# Editing an antibody against ribosomal protein L31

The starting design is an antibody Fv, with heavy (HC) and light (LC) variable domains, set against eukaryotic 60S ribosomal protein L31. All structures and binding effects here are model predictions, and experiments could show otherwise.

Target: MPAQTPKTTKTGEKKKSTRQLTGVELTVHVAKLIHKVSFKQRAPRAVKEIKKLATQRFKTSDVRLEPKLNKHIWSKGIKGCPTRIRVKMQRKRNEDEDAKEKFYTLVSHVPVPTFTGLLTASSFD

Starting design: VH: QVQLKESGPGILQPSQTLSLTCSFSGFSLSDGALIVSWIRQPSGKGLEWLAHIEDDDFKYYNPSLKSRLKISKDTSNNQVFLKITSVDTADTATYYCVQDDGEYWGQGTSVTVSS VL: DIVLTQSPGSLAVSLGQRATISCRASESVIEYGDNELHWYQQKPGQPPKLLIYRASTRESGIPDRFSGSGSRTDFTLTINPVEADDVATYYCQQDKGDISTFGAGTKLEIK

Predicted starting complex, target first:
């Protein structure tokens, strides 16, 4: 039990100064994430790498892809996947009271006509 | 076996539009998300990236040349194109098309803009 | 644009010795935790040939006497031992983000 420092000495002021990331919309450059991956492994690898990005941003191990996003990743058949995908990542409360983590991250597809000029947009509490 | 072959006009005059074609064999542009680039090299000089075209016709250009460059593809004929408008002698170079992040290069096509 | 500065512009190395070529980027070339910095060999009259991608990974068929190292902004191509077939010009390239740039090249000669 590593409770060496009382968490209450800074908790109130820490919460006032700390912004919690709740959402991100960004373009994933999938071609970079799956470079040199064989064709039949590209879609599964893209899924894995997108989940990794979400975990890095939201610090959750539970990352879920919306079915429409998963369908889009696999849309180029067995020989590839889209080279870029616009996604939205949202922190969600886990409804399972027995879950190890209280939050999970939902990743969904944002269809766009072009990626040119699109920037990463973040949301906070 | 993947092969790329460039073709172009050889010689043209200043102010004309340079039109280049890259023809592919050993794969189909319709078979997946492929990236094709154009790179040029003046004789005895270095390499300059010009443009690339990605999945679903997403296009990117060298910023210093963007106003003069247009890249496009014809998936049914397995070809990628580059146009350079308003050429001058500085556009004299060997032009290469490249696929899969430098894994496959064409042999290049020589273009001379003669004054 | 990320400017790549190669040094030296040319070098002469005896057969069997080590050649070291430097590439310095004007800003970090890291994208998704990987260095998007690549090395090419070009012999006269031929298109460039990819040697090393992502700073240190050899392309298929490239002998292990070619190696790459470095991270972020400072990169090195090492040829050890140098053989007669290595007479060529060597380029670094970065393709972080949407656009790509090349270094000016380094010409390798045998003493």
């Amino acid at each position: 039990m590593p409770a060496q420092t009382p968490k209450t000495t800074k908790t109130g002021e820490k919460k006032k100064s700390t912004r919690q990331l709740t959402g991100v919309e960004l373009t994933v450059h999938v071609a970079k994430l799956i470079h040199k991956v064989s064709f039949k492994q590209r879609a599964p690898r893209a899924v894995k790498e997108i989940k990794k990005l979400a975990t890095q941003r939201f610090k959750t191990s539970d990352v879920r892809l919306e079915p429409k996003l998963n369908k889009h990743i696999w849309s180029k058949g067995i020989k590839g996947c889209p080279t870029r995908i616009r996604v939205k990542m949202q922190r969600k409360r886990n409804e399972d009271e027995d879950a190890k983590e209280k939050f999970y991250t939902l990743v969904s597809h944002v269809p766009v006509p072009t990626f040119t000029g699109l920037l990463t947009a973040s949301s906070f509490d | 076996q993947v092969q790329l072959k460039e073709s172009g006009p050889g010689i043209l005059q200043p102010s004309q539009t340079l039109s280049l074609t890259c023809s592919f064999s050993g794969f189909s542009l319709s078979d997946g998300a492929l990236i094709v680039s154009w790179i040029r090299q003046p004789s005895g000089k270095g390499l300059e990236w010009l443009a690339h075209i990605e999945d679903d016709d997403f296009k990117y250009y060298n910023p210093s040349l963007k106003s003069r460059l247009k890249i496009s593809k014809d998936t049914s004929n397995n070809q990628v194109f580059l146009k350079i408008t308003s050429v001058d002698t500085a556009d004299t170079a060997t032009y290469y098309c490249v696929q899969d992040d430098g894994e496959y290069w064409g042999q290049g096509t020589s273009v001379t803009v003669s004054s | 644009d990320i400017v790549l500065t190669q040094s030296p512009g040319s070098l002469a190395v005896s057969l069997g010795q080590r050649a070291t070529i430097s590439c310095r980027a004007s800003e970090s070339v890291i994208e998704y935790g990987d260095n998007e910095l690549h090395w090419y060999q070009q012999k006269p009259g031929q298109p460039p040939k990819l040697l090393i991608y992502r700073a240190s990974t050899r392309e298929s068929g490239i002998p292990d006497r070619f190696s790459g190292s470095g991270s972020r902004t400072d990169f090195t191509l090492t040829i050890n031992p140098v053989e007669a077939d290595d007479v060529a010009t060597y380029y670094c390239q970065q393709d972080k983000g949407d656009i790509s740039t090349f270094g000016a090249g380094t010409k390798l000669e045998i003493k």

Numbering is sequential along each chain. Binder residues are marked HC or LC; unmarked residues belong to the target.

Binder carboxylates form salt bridges with K32, K36, K76 and R84. In CDR-L1, LC Y32 hydrogen-bonds to the H29 backbone and rests against H29, K32, L33 and L53. Each step edits the best design so far, the parent sequence.

## HC G32S + HC A33N + LC D34F

In CDR-H1, HC G32 grazes K79, while HC A33 has no steady contact, nor does LC D34. Does this variant bind more tightly?

Result: Yes, predicted binding is tighter, making this the parent sequence.

The pose shifts. HC S32 hydrogen-bonds to the K79 backbone, HC N33 to R42, T83 and the C81 backbone, and LC F34 meets L33. Idle positions now work, though their individual shares are unknown.

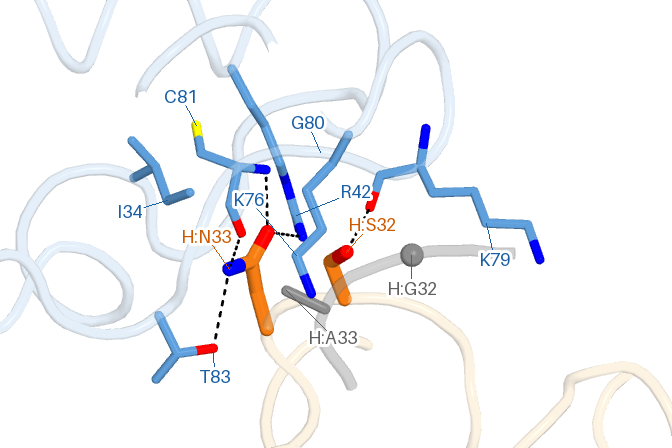
HC A33N + HC G32S near R42, K79 and T83, with old side chains gray, new ones orange and target residues blue. These views use one predicted model apiece and draw its polar contacts as dashes; the text goes by what most predictions agree on, which may be fewer bonds.

## HC E54Y + HC D101S + LC F34Y

HC E54 bonds to H29 and R84, HC D101 to R42 and the K36 backbone, and LC F34 touches L33. Do these replacements strengthen the hold?

Result: No, modelled binding weakens.

HC Y54 lies against H29, A31 and T83, HC S101 hydrogen-bonds to R42, and LC Y34 trades L33 for E49 and K52. These contacts may not repay the lost salt bridges and hydrophobic packing.

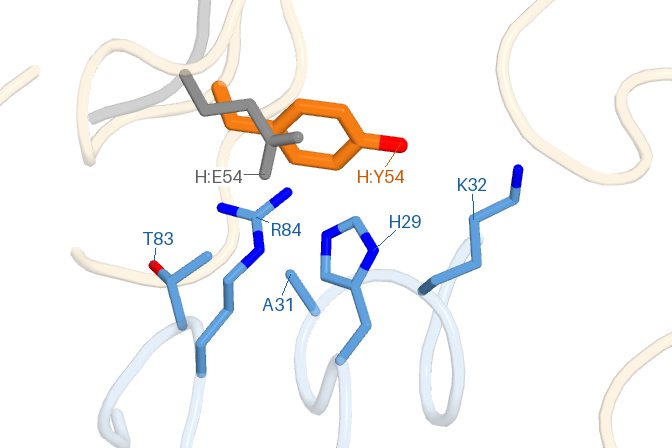
HC E54Y near H29, A31, T83 and R84.

## HC S32G + HC D101S

HC S32 holds the K79 backbone, and HC D101 pairs with R42. Keep, cut, or indifferent?

Result: Cut; predicted binding worsens.

Glycine has no hydroxyl to offer K79, and HC S101 merely rests on H35. Either loss could matter.

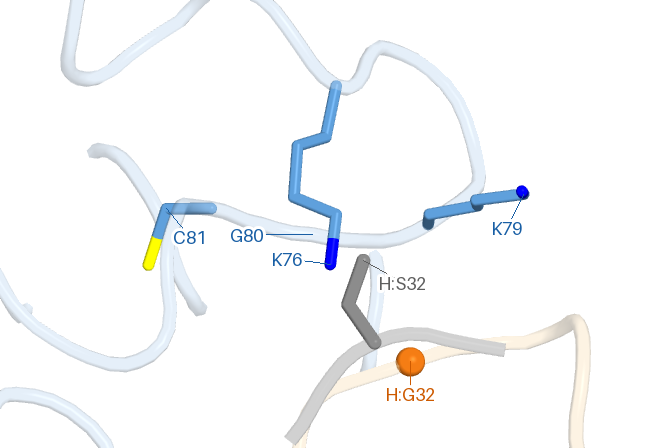
HC S32G near K76 and K79.

## HC N33A + LC F34D + LC S100P

HC N33 links R42, C81 and T83, LC F34 touches L33, and LC S100 has no steady partner. Would this variant outcompete the parent sequence?

Result: No, it is expected to lose.

The pose moves, HC A33 touches only K76, and neither LC replacement engages the target. Losing the asparagine's bonds is a likely contributor.

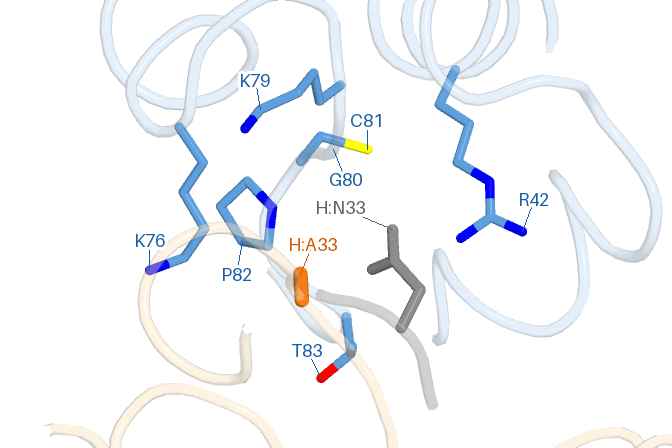
HC N33A near R42, K76, C81 and T83.

## HC Y60H + LC Y32G + LC G97A

HC Y60 hydrogen-bonds to R84, LC Y32 spans H29 to L53, and the LC G97 backbone bonds to K32. Does the target get a stronger partner?

Result: No, a far weaker one by prediction.

No reliable pose emerges. Removing the well-connected LC Y32 ring is the natural suspect.

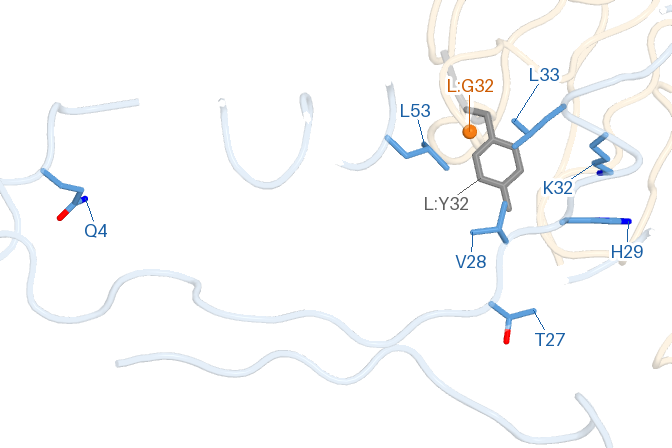
LC Y32G near H29, K32, L33 and L53.

## HC N33S + HC D101S + LC F34D

HC N33 and HC D101 both engage R42, while LC F34 meets L33. Would these replacements disrupt binding?

Result: Yes, severely in the model.

In a shifted pose, HC S33 keeps the C81 bond but no longer hydrogen-bonds to T83, and HC S101 skims K36. LC D34 pairs with K52 but sits near E49, where like charges probably repel.

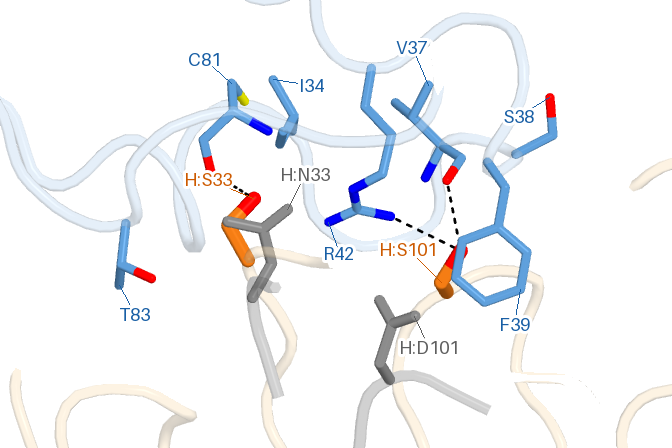
HC N33S + HC D101S near R42, C81 and T83.

## HC S30E + HC D55V + LC E31Y

HC S30 has no steady contact, HC D55 hydrogen-bonds to T83, and LC E31 pairs with K32. Is binding tighter?

Result: No, computed binding is much weaker.

HC E30 finds no partner, HC V55 only brushes T83, and LC Y31 contacts H29 and K32 without a salt bridge. The pose shifts and HC N33 loses bonds, suggesting the two carboxylates help position the binder.

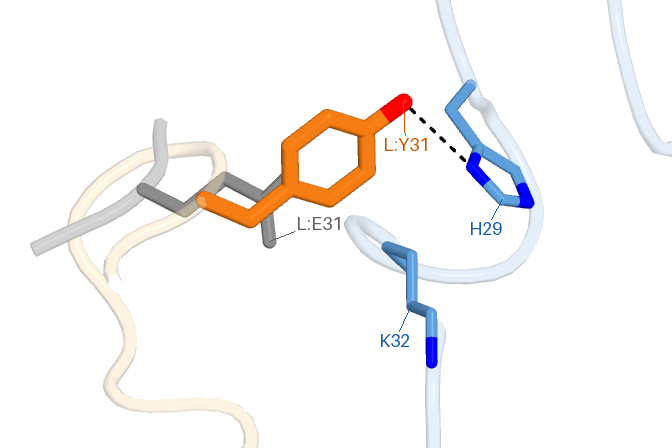
LC E31Y near H29 and K32.

## HC E54W + LC T57N

In CDR-H2, HC E54 bonds to H29 and R84; LC T57 has no steady contact. Does this pair strengthen the hold?

Result: Yes, predicted binding strengthens, and this becomes the parent sequence.

HC W54 covers H29 and A31, LC N57 remains unengaged, and LC D98 gains a salt bridge to K32. The broad indole probably more than repays the lost R84 pairing.

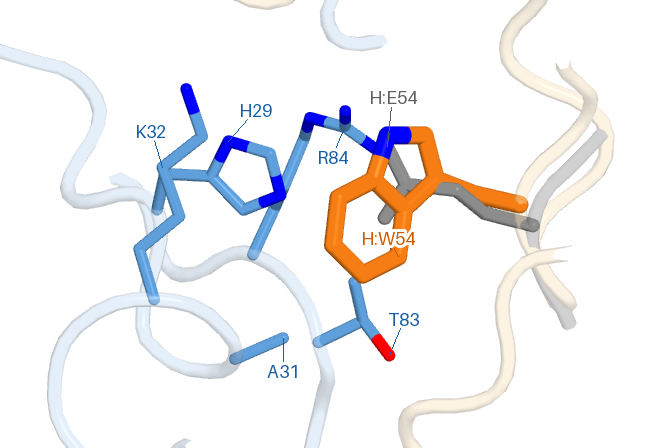
HC E54W near H29, A31 and R84.

## HC N33D + HC Y60L

HC N33 bonds to R42, C81 and T83, and HC Y60 to R84. Keep, cut, or indifferent?

Result: Cut; modelled binding worsens.

HC D33 retains only R42, as a salt bridge, and HC L60 loses contact. Aspartate lacks asparagine's side-chain hydrogen-bond donor, which may explain the broken network.

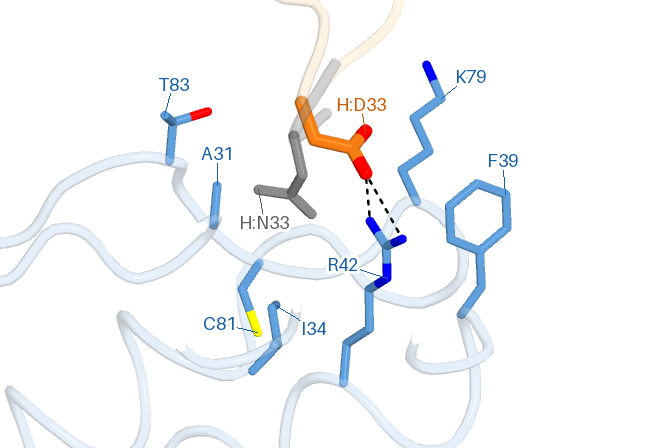
HC N33D near R42, C81 and T83.

## HC N33F + LC K96Y

HC N33 makes its three-way link, while LC K96 grazes K32. Would this variant outcompete the parent sequence?

Result: No, the prediction has it losing.

HC F33 packs widely, including against I34, R42 and T83, and LC Y96 still only grazes K32. Bulk seems a poor substitute for side-chain hydrogen bonds here.

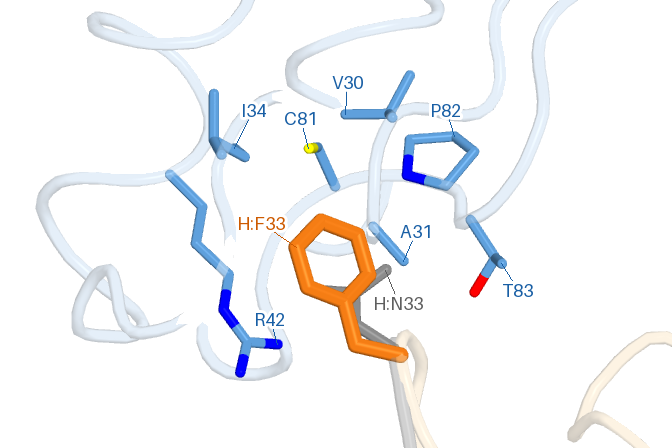
HC N33F near I34, R42, C81 and T83.

## HC W54Q + LC Y53T

HC W54 covers H29 and A31, and framework residue LC Y53 leans on K36. Does the target get a stronger partner?

Result: No, its predicted partner is much weaker.

The complex has no dependable pose, plausibly because two aromatic surfaces vanish together.

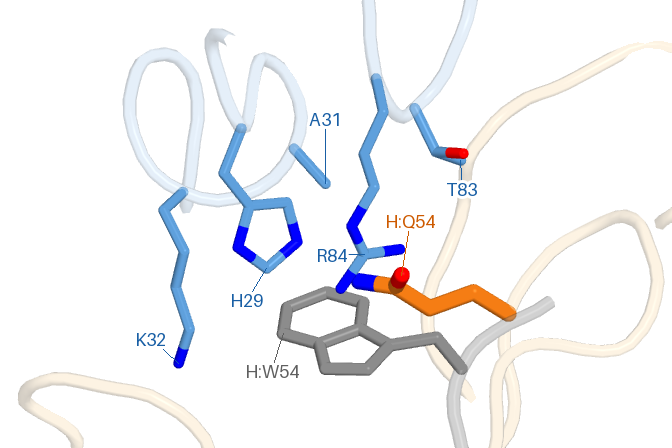
HC W54Q near H29 and A31.

## HC N33S + LC Y32F

HC N33 bonds to R42, C81 and T83, and LC Y32 to the H29 backbone. Would this pair disrupt binding?

Result: Yes, predicted binding falls sharply.

The binder cannot be placed with confidence. Both replacements remove hydrogen-bonding capacity, perhaps loosening both chains at once.

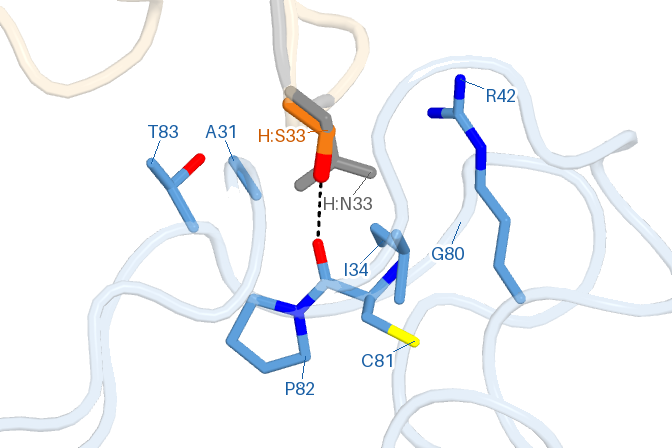
HC N33S near R42, C81 and T83.

## HC W54Y + HC D100N + LC F34Y

HC W54 covers H29 and A31, HC D100 skims H35, and LC F34 touches L33. Does this variant bind more tightly?

Result: No, computed binding is weaker.

HC Y54 keeps only H29, HC N100 stays peripheral, and LC Y34 again turns to E49 and K52. Reduced hydrophobic contact may be responsible.

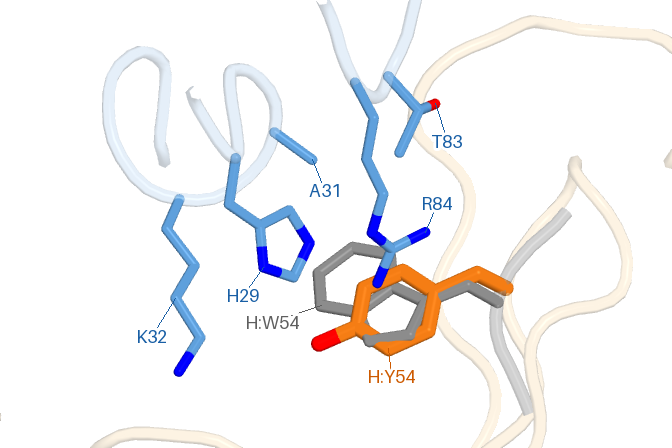
HC W54Y near H29 and A31.

## HC N33G + HC D101E + LC D98N

HC N33 holds its network, HC D101 now lacks a steady contact, and LC D98 bonds to H29 and K32. Does the hold strengthen?

Result: No, it is predicted to weaken greatly.

HC E101 reaches H35, K36 and R42. However, HC G33 keeps only a backbone bond to T83 and LC N98 loses the K32 salt bridge, apparently the greater costs.

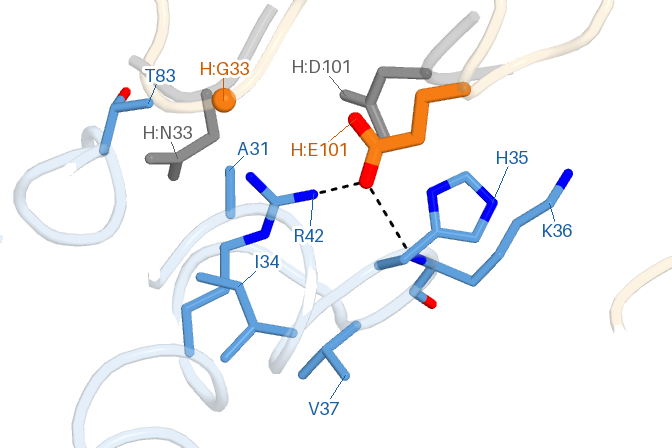
HC N33G + HC D101E near H35, K36, R42 and T83.

## HC S32D + LC Y32F

HC S32 hydrogen-bonds to K76 and the K79 backbone, and LC Y32 to the H29 backbone. Keep, cut, or indifferent?

Result: Cut; modelled binding is far worse.

HC D32 forms a salt bridge with K76 but releases K79, and neighboring HC N33 loses R42. LC F32 still packs but cannot hydrogen-bond. One charge pair evidently does not offset these losses.

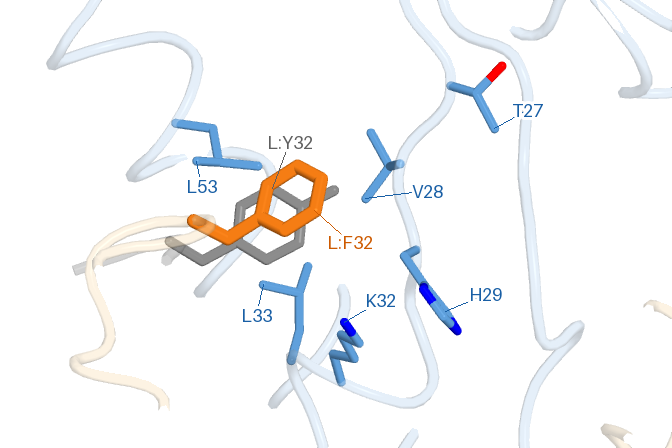
LC Y32F near H29, L33 and L53.

## LC Y32F + LC D95V

LC Y32 bonds to H29 and reaches L53, while LC D95 only brushes K32. Would this variant outcompete the parent sequence?

Result: No, it is expected to lose.

LC V95 stays marginal, and LC F32 loses the H29 bond and L53 contact. That points to the missing hydroxyl, without isolating it.

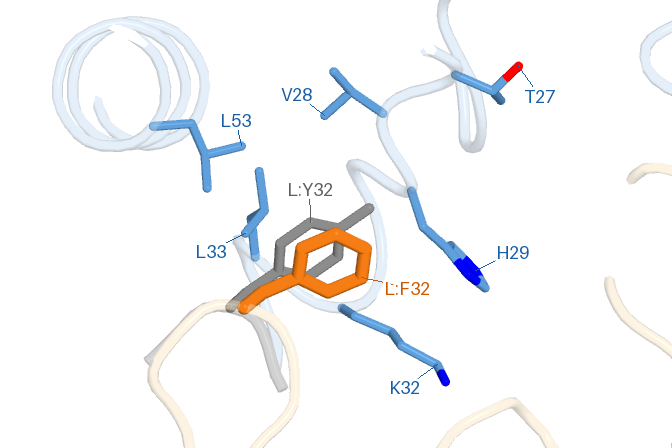
LC Y32F near H29, K32, L33 and L53.

## HC Y60E + LC D95K

HC Y60 hydrogen-bonds to R84, and LC D95 brushes K32. Does the target get a stronger partner?

Result: Yes, a stronger one by prediction, and the replacements are kept.

HC E60 has no steady contact, so the tyrosine's bond appears dispensable. The LC K95 and LC G97 backbones bond to K32, HC W54 extends onto R84, and LC D98 switches from K32 to R84. These contacts do not clearly explain why either new side chain would help.

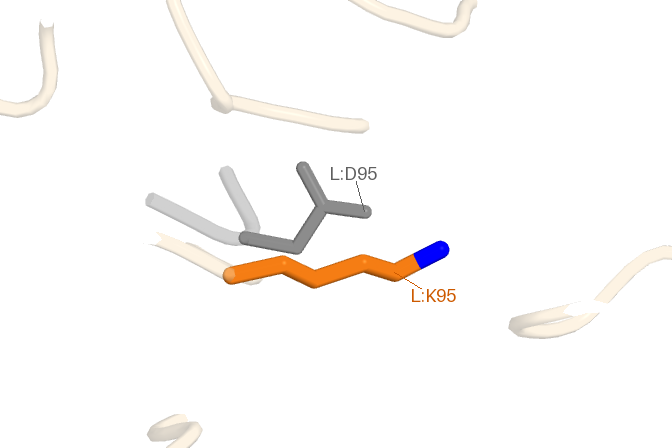
LC D95K, with no target residue close enough to be drawn.

## The final design

The best design carries HC G32S + HC A33N + HC E54W + HC Y60E and LC D34F + LC T57N + LC D95K. Its modelled interface is confident, and its predicted binding is far better than at the start.

Final design: VH: QVQLKESGPGILQPSQTLSLTCSFSGFSLSDSNLIVSWIRQPSGKGLEWLAHIWDDDFKEYNPSLKSRLKISKDTSNNQVFLKITSVDTADTATYYCVQDDGEYWGQGTSVTVSS VL: DIVLTQSPGSLAVSLGQRATISCRASESVIEYGFNELHWYQQKPGQPPKLLIYRASNRESGIPDRFSGSGSRTDFTLTINPVEADDVATYYCQQKKGDISTFGAGTKLEIK

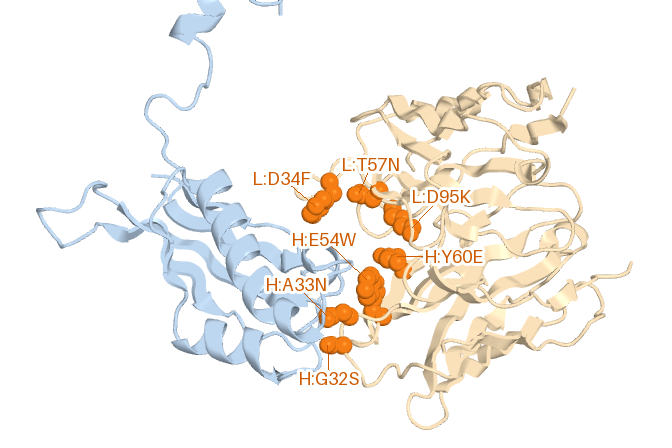
The final complex, with the target pale blue, the binder pale orange and side chains that differ from the start as orange spheres.

## What this target wants

The predictions favor three anchors: asparagine at HC 33 to link R42, C81 and T83; tryptophan at HC 54 to cover H29, A31, T83 and R84; and tyrosine at LC 32 to pack against L33 and L53 while bonding to the H29 backbone.

Around them, the models favor carboxylates facing basic residues: LC E31 at K32, HC E103 and LC E59 at K36, and HC D56 and LC D98 at R84. HC D55 bonds to T83, and LC Y53 supplies aromatic packing at K36. Serine at HC 32 and phenylalanine at LC 34 also appear preferred.

The predictions argue against replacing the HC 33 amide, shrinking the HC 54 ring, removing the LC 32 hydroxyl, or trading several hydrogen bonds for one salt bridge. Since every step combines replacements, these preferences remain inferences.